# Antibody mutations at the surface of a ParE-like toxin

The target is a ParE-like toxin domain protein from a bacterial type II toxin-antitoxin system, and the binder is an antibody Fv.

Target sequence: MRMFEIRSAKAVRKDLKKLSPEVLKNIKTVHFRNIRENPFQPDELGYAFKGMRSCHFSHKGTSYRIIYEIFEKDELIVIVMIGHREGFYEKLKRRLI

Starting Fv: VH: EVQLQESGPSLVKPSQTLSLTCSVTGDHLTLVTDNWIRKFPGNKLEYMGYINYYDFSFYNPSLKSRISITRDTSKNQYYLQLNSVTTEDTATYYCARRYGNSYLEYWGQGTTLTVSS VL: DVLMTQTPLSLPVSLGDQASISCRSSQSLVNSNGNNKLEWYLQKPGQSPKLLIYKASNRASGVPDRFSGSGSGTDFTLKISRVEAEDLGVYYCFQSKTSPETFGAGTKLELK

Computed backbone of the complex, before any changes:
Amino acid sequence: MRMFEIRSAKAVRKDLKKLSPEVLKNIKTVHFRNIRENPFQPDELGYAFKGMRSCHFSHKGTSYRIIYEIFEKDELIVIVMIGHREGFYEKLKRRLI
Amino acid sequence: EVQLQESGPSLVKPSQTLSLTCSVTGDHLTLVTDNWIRKFPGNKLEYMGYINYYDFSFYNPSLKSRISITRDTSKNQYYLQLNSVTTEDTATYYCARRYGNSYLEYWGQGTTLTVSS
Amino acid sequence: DVLMTQTPLSLPVSLGDQASISCRSSQSLVNSNGNNKLEWYLQKPGQSPKLLIYKASNRASGVPDRFSGSGSGTDFTLKISRVEAEDLGVYYCFQSKTSPETFGAGTKLELK
Repeated sequence: MRMFEIRSAKAVRKDLKKLSPEVLKNIKTVHFRNIRENPFQPDELGYAFKGMRSCHFSHKGTSYRIIYEIFEKDELIVIVMIGHREGFYEKLKRRLI
Repeated sequence: EVQLQESGPSLVKPSQTLSLTCSVTGDHLTLVTDNWIRKFPGNKLEYMGYINYYDFSFYNPSLKSRISITRDTSKNQYYLQLNSVTTEDTATYYCARRYGNSYLEYWGQGTTLTVSS
Repeated sequence: DVLMTQTPLSLPVSLGDQASISCRSSQSLVNSNGNNKLEWYLQKPGQSPKLLIYKASNRASGVPDRFSGSGSGTDFTLKISRVEAEDLGVYYCFQSKTSPETFGAGTKLELK
């Protein structure tokens, strides 16, 4: 299995600052690893977000989403957005459009 | 409908920096990758590199230390900078834009650059 | 880099002939989705390159059905069933599987 490089879009730094230390640790130690190991496992998102994939998880009753995009030819994964499930795709639309 | 147009100098001296602009009109898609390709005398095409929507750039290793691709989304423009040119950089330069599953669907007219003393 | 070898480099034809152009890559062009990342472009005299075929066999919008692409993995073919004057120019295969993306050397389709 090829290992892809993970980079974060600039705006993700603000996303990370809004998360608790526990959630941040969980993301960095578990979820980024899961994405790197099985980047194509989640289905692609719909039209406006074509080519993007979503990793979902819960932490202490709160649902979170990590949006990423794979640039296979460059062996690169870009983390696009991280946040709570509520209002997530509206926020993603504003960030990308 | 979508139109790309290269602009910049037609003649540059060796050791100078080439700067080209690609201007795009008629396009409303936001998930695009902006590419530069050149054609040498003798019809050989070289893919130079790209900048994507997240401002990550990838460059052909043959050009890595000399090339920079940047963009200005408010003007719907993107730019090529190629440092320390030699006569081997004489070519026709094309800008091209990829959409969706990444085909070079739209190309500019091309601009011919000569590098000469 | 992935080497793209086109044959022939020059293809003289009469109008109405069939034409066949081969492209061979030094590595498989099949990506993780099972798609062949192989494209064909035509550059007519005085024009910019135009996309003809993507994913080895899919015609781009507006491309006549006399153009067909075939092949998988490392061996690809572009066929023109009845060459017309507007088909003359240089044909390039192009791989977008692995950076840096690379073109074949081109095949000049020209009148005898």

The site combines a hydrophobic strand surface (target F71, L76, V78 and V80), the neighbouring E69, a charged helical turn (E72, K73 and D74) and nearby loops. Numbering runs sequentially along each chain, rather than by an antibody scheme. All structures and outcomes here are model predictions, plausible but untested by experiment. Each mutant is built on and compared with the incumbent, the best design so far.

## The charged turn and adjoining strands

Light-chain T98→A leaves predicted affinity about the same. Threonine and alanine both only graze target K73, so the hydroxyl appears dispensable.

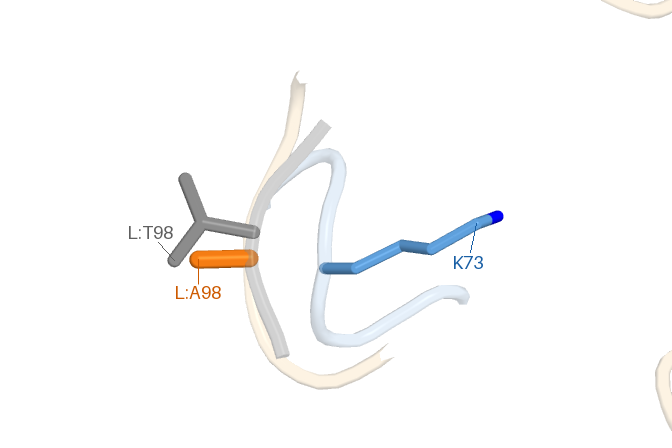
Light-chain T98→A near target K73, with the old side chain gray, the new one orange and target residues blue. The close-ups each come from a single predicted structure, whose polar contacts are dashed; the text goes by what most predictions agree on, which may be fewer bonds.

Heavy-chain Y50→Q + F58→E + G100→T is a far poorer predicted binder. In the incumbent, Y50 hydrogen-bonds to target K73 and D74, F58 lies against D74 and L76, and G100 has no stable contact. The mutant cannot be placed reliably. Losing aromatic packing and bringing an acid near D74 are plausible causes, but the mutations cannot be separated.

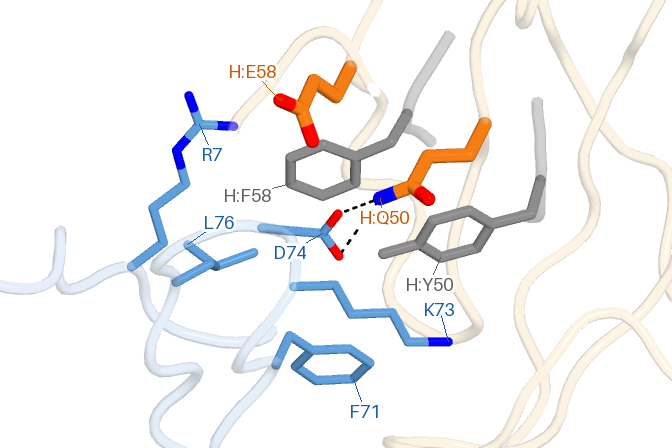
Heavy-chain Y50→Q + F58→E with target R7, F71, K73, D74 and L76.

With heavy-chain F56→I, the modelled interaction is about as strong as before. Isoleucine keeps the packing against target R7 and V78, suggesting that a ring is unnecessary. Heavy-chain Y53 gains contact with target E69, without evident benefit.

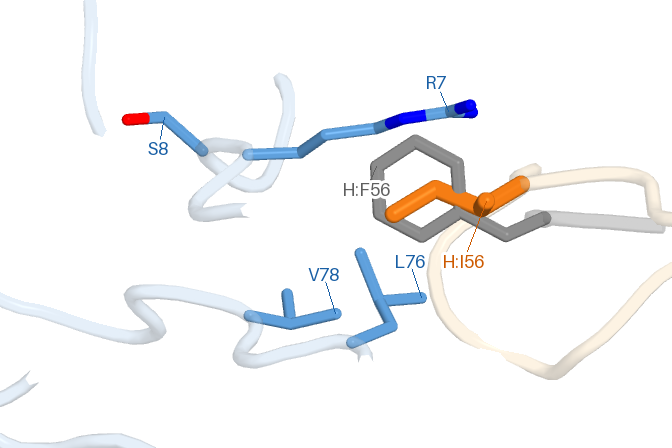
Heavy-chain F56→I with target R7, S8, L76 and V78.

Heavy-chain N52→M is expected to reduce affinity sharply. Methionine meets target F71 as asparagine does, but the Fv shifts on the target, perhaps to accommodate the new side chain's shape.

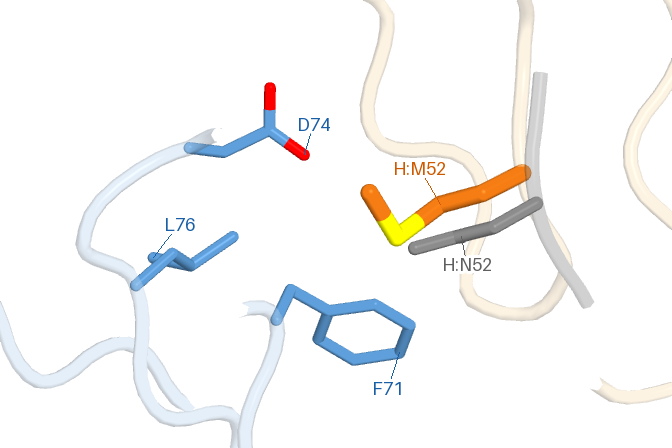
Heavy-chain N52→M with target F71, D74 and L76.

Light-chain N31→D is a better predicted binder and becomes the incumbent. The local contacts do not explain this: a glancing contact with target E72 becomes a close approach of like charges. Elsewhere, heavy-chain N101 gains packing against target F71, and heavy-chain Y53 forms the E69 contacts that bring no benefit in the F56→I mutant.

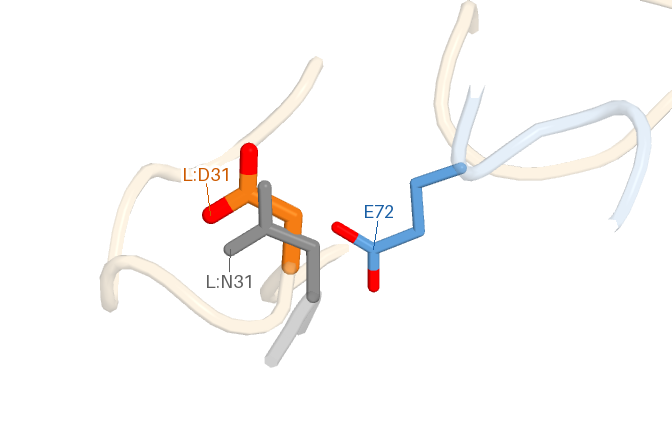
Light-chain N31→D beside target E72.

Heavy-chain Y53→E is expected to hurt binding. Tyrosine hydrogen-bonds to target E69 and rests against E69 and F71. Glutamate gives up these contacts and probably repels E69, while heavy-chain N101 also loses its packing against F71.

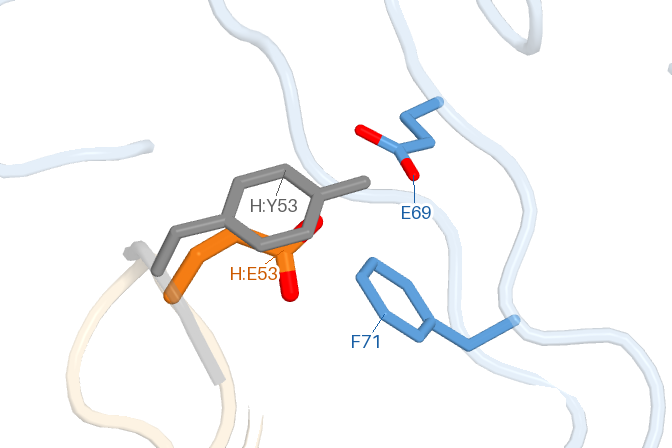
Heavy-chain Y53→E with target E69 and F71.

Heavy-chain N52→I has little effect on predicted binding. Isoleucine preserves contact with target F71, so a polar group seems unnecessary here. Heavy-chain Y53 loses packing against target E69, and light-chain S99 a hydrogen bond to the target K73 backbone, at no apparent cost.

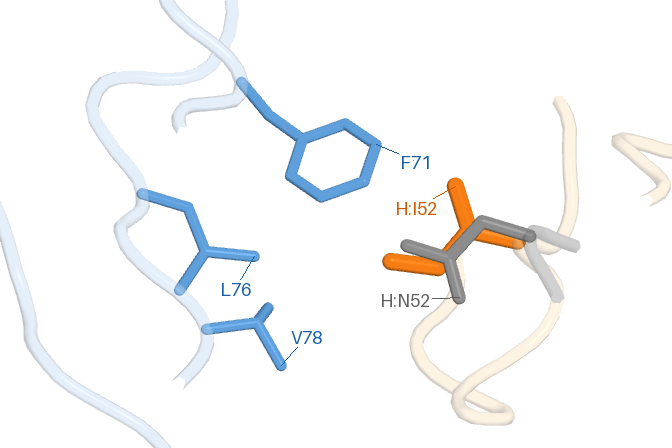
Heavy-chain N52→I with target F71, L76 and V78.

## The rim and the surroundings of target E69

Light-chain N33→A is expected to be neutral. Asparagine only brushes target E44 and R53, and alanine has no lasting contact, so little seems to be lost.

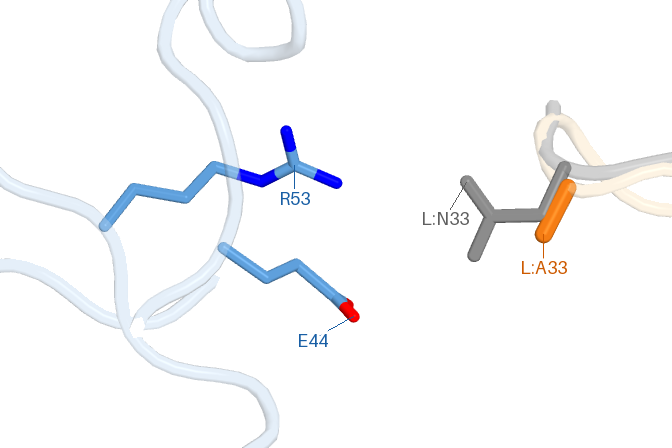
Light-chain N33→A near target E44 and R53.

Heavy-chain T30→S is a comparable predicted binder. Serine retains the hydrogen bond to the backbone of target L96, and threonine's methyl group apparently adds little.

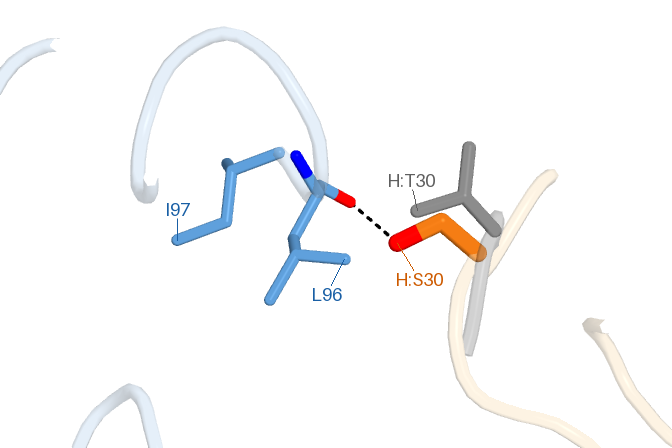
Heavy-chain T30→S with target L96 and I97.

Heavy-chain L31→R + N52→F + light-chain K97→A leaves the modelled interaction roughly unchanged. R31 trades packing against target L96 for a salt bridge with E69, and F52 extends its contact from F71 to L76 and V78. A97 remains peripheral, and heavy-chain T30 loses its hydrogen bond to target L96. Gains and losses may cancel.

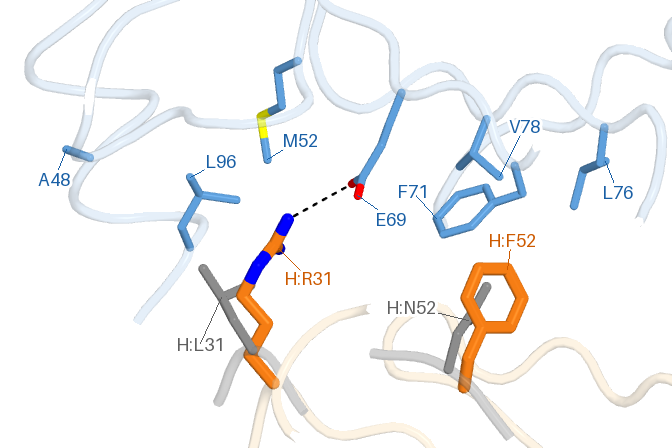
Heavy-chain N52→F + L31→R with target A48, M52, E69, F71, L76, V78 and L96.

Light-chain K97→A alone also makes no appreciable difference to predicted affinity. Lysine only skims target E72 and K73, and alanine just K73, so the charge appears to contribute little.

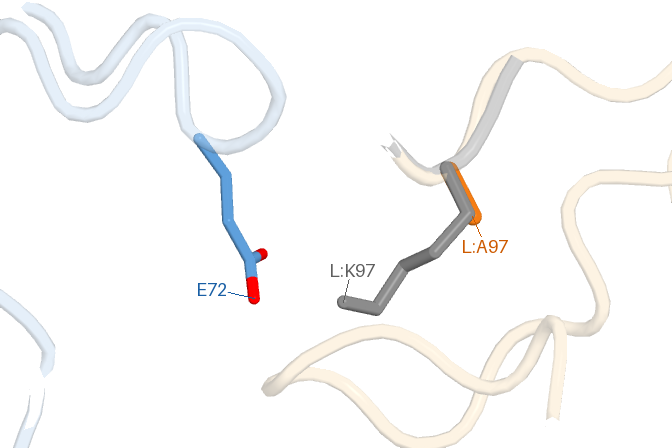
Light-chain K97→A near target E72.

Heavy-chain N101→Q is expected to enhance affinity and is carried forward. Glutamine keeps the packing against target F71 and adds hydrogen bonds to E69 and the I70 backbone. Its extra methylene probably brings the amide within reach of these partners. Light-chain N33 also gains a hydrogen bond to target E44.

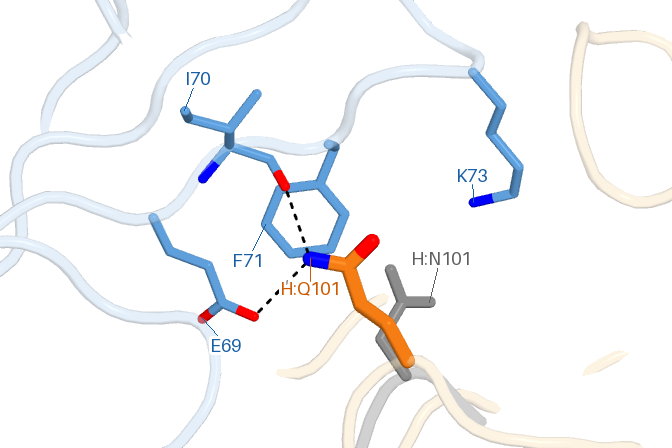
Heavy-chain N101→Q with target E69, I70, F71 and K73.

Heavy-chain N52→W is expected to be a much weaker binder. Tryptophan reaches target V78 as well as F71, and heavy-chain Y50 and Q101 gain contacts, but heavy-chain Y53 loses its hold on target E69 and F71. The indole may crowd this neighbour. Since isoleucine is tolerated, as is phenylalanine in combination, while methionine is not, shape probably matters more than size alone.

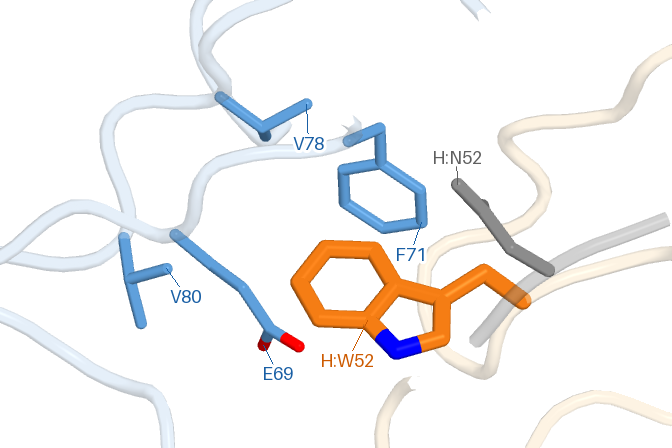
Heavy-chain N52→W with target E69, F71, V78 and V80.

## The target's loops and the flanking contacts

With heavy-chain T33→S + G100→R + light-chain E101→Q, the modelled interaction gets stronger, and all three mutations enter the incumbent. Where glycine has no stable contact, R100 forms a salt bridge with target E69, hydrogen-bonds to the A48 and K50 backbones and lies against M52. Heavy-chain position 33 stays out of contact, light-chain Q101 packs against target K73 as glutamate does, and light-chain N33 loses its bond to target E44. Arginine is the likeliest contributor, although no mutant isolates it.

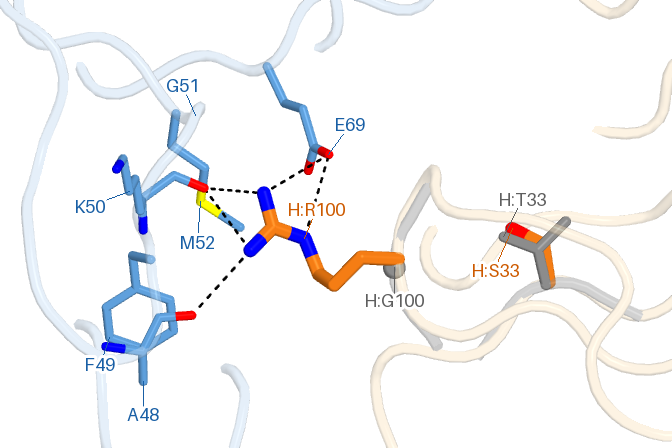
Heavy-chain G100→R + T33→S with target A48, F49, K50, G51, M52 and E69.

Heavy-chain T30→L is a similar predicted binder. The hydrogen bond to the target L96 backbone gives way to nonpolar contact with I97, apparently an even exchange.

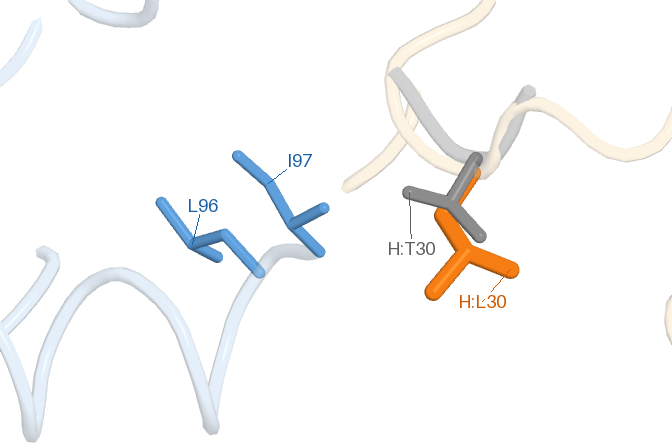
Heavy-chain T30→L with target L96 and I97.

Heavy-chain T30→V + F56→D + R100→M is expected to be a weaker binder. V30 cannot hydrogen-bond to target L96. D56 gains a salt bridge with R7 and contact with L76, but loses S8 and V78. M100 merely grazes arginine's former partners. The result fits a useful role for heavy-chain R100, though the other mutations may share the cost.

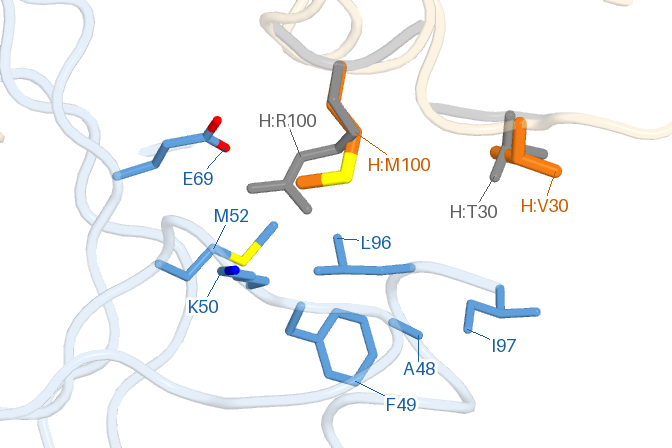
Heavy-chain R100→M + T30→V with target A48, F49, K50, M52, E69, L96 and I97.

Heavy-chain F56→I + Y99→W + light-chain K97→A is expected neither to help nor to hurt. I56 keeps target R7 and exchanges S8 and V78 for L76. W99 only brushes target A48, where tyrosine has no stable contact, and A97 again stays peripheral.

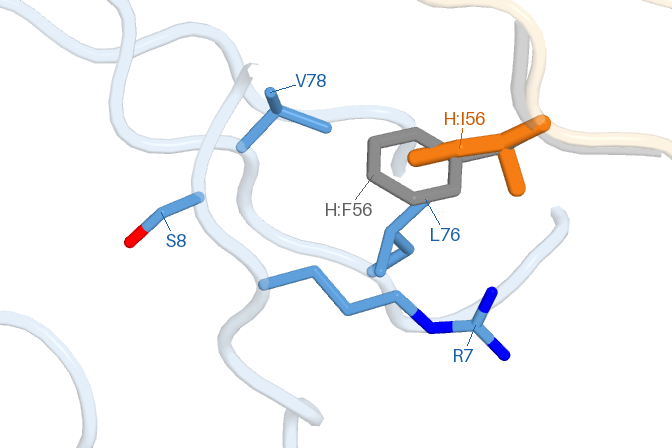
Heavy-chain F56→I with target R7, S8, L76 and V78.

Light-chain D31→N, a reversion, leaves predicted affinity essentially level, and the incumbent keeps D31. Asparagine removes the like-charge pairing with target E72 and restores a glancing contact. The earlier benefit of aspartate may therefore be indirect or depend on the surrounding sequence.

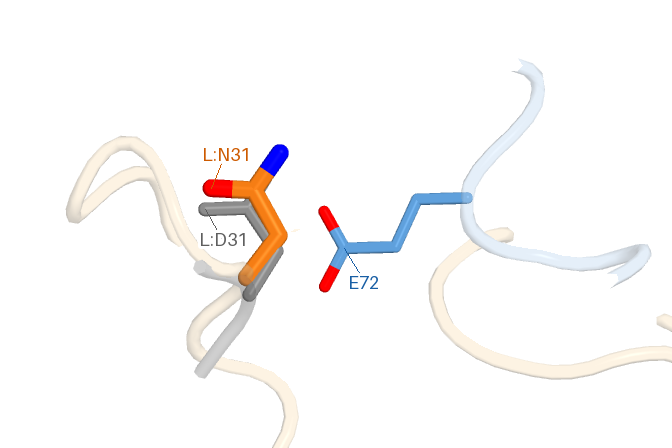
Light-chain D31→N beside target E72.

## The complete interface

The best design carries heavy-chain T33→S + G100→R + N101→Q and light-chain N31→D + E101→Q. It is a far better predicted binder than the starting Fv, and its interface is modelled with confidence.

Final Fv: VH: EVQLQESGPSLVKPSQTLSLTCSVTGDHLTLVSDNWIRKFPGNKLEYMGYINYYDFSFYNPSLKSRISITRDTSKNQYYLQLNSVTTEDTATYYCARRYRQSYLEYWGQGTTLTVSS VL: DVLMTQTPLSLPVSLGDQASISCRSSQSLVDSNGNNKLEWYLQKPGQSPKLLIYKASNRASGVPDRFSGSGSGTDFTLKISRVEAEDLGVYYCFQSKTSPQTFGAGTKLELK

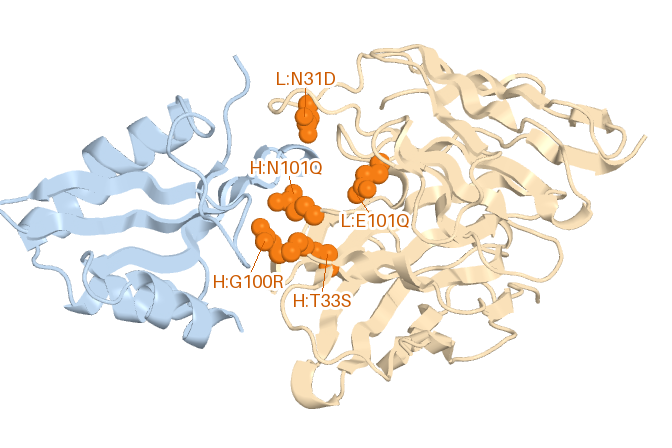
The final complex, with the target pale blue, the binder pale orange and side chains that differ from the start as orange spheres.

The predictions favor surrounding target E69 with hydrogen-bond donors and a positive charge. Heavy-chain Y53 and Y54 supply hydroxyls while covering target F71, and glutamine at heavy-chain 101 also reaches the target backbone. Arginine at heavy-chain 100 appears well suited to linking target E69 with the A48–M52 loop.

On the strands and charged turn, they favor keeping heavy-chain Y50 and F58 against target K73, D74 and L76, with phenylalanine or isoleucine at heavy-chain 56. Light-chain S32 and S99 hydrogen-bond to the turn, though neither is varied. Heavy-chain 30 and light-chain 33, 97 and 98 tolerate the single substitutions tried, and the case for aspartate at light-chain 31 is uncertain.

The predictions argue against glutamate at heavy-chain 53, against methionine or tryptophan at heavy-chain 52, where asparagine or isoleucine fits, and against mutation sets that replace both Y50 and F58 of the heavy chain with polar residues.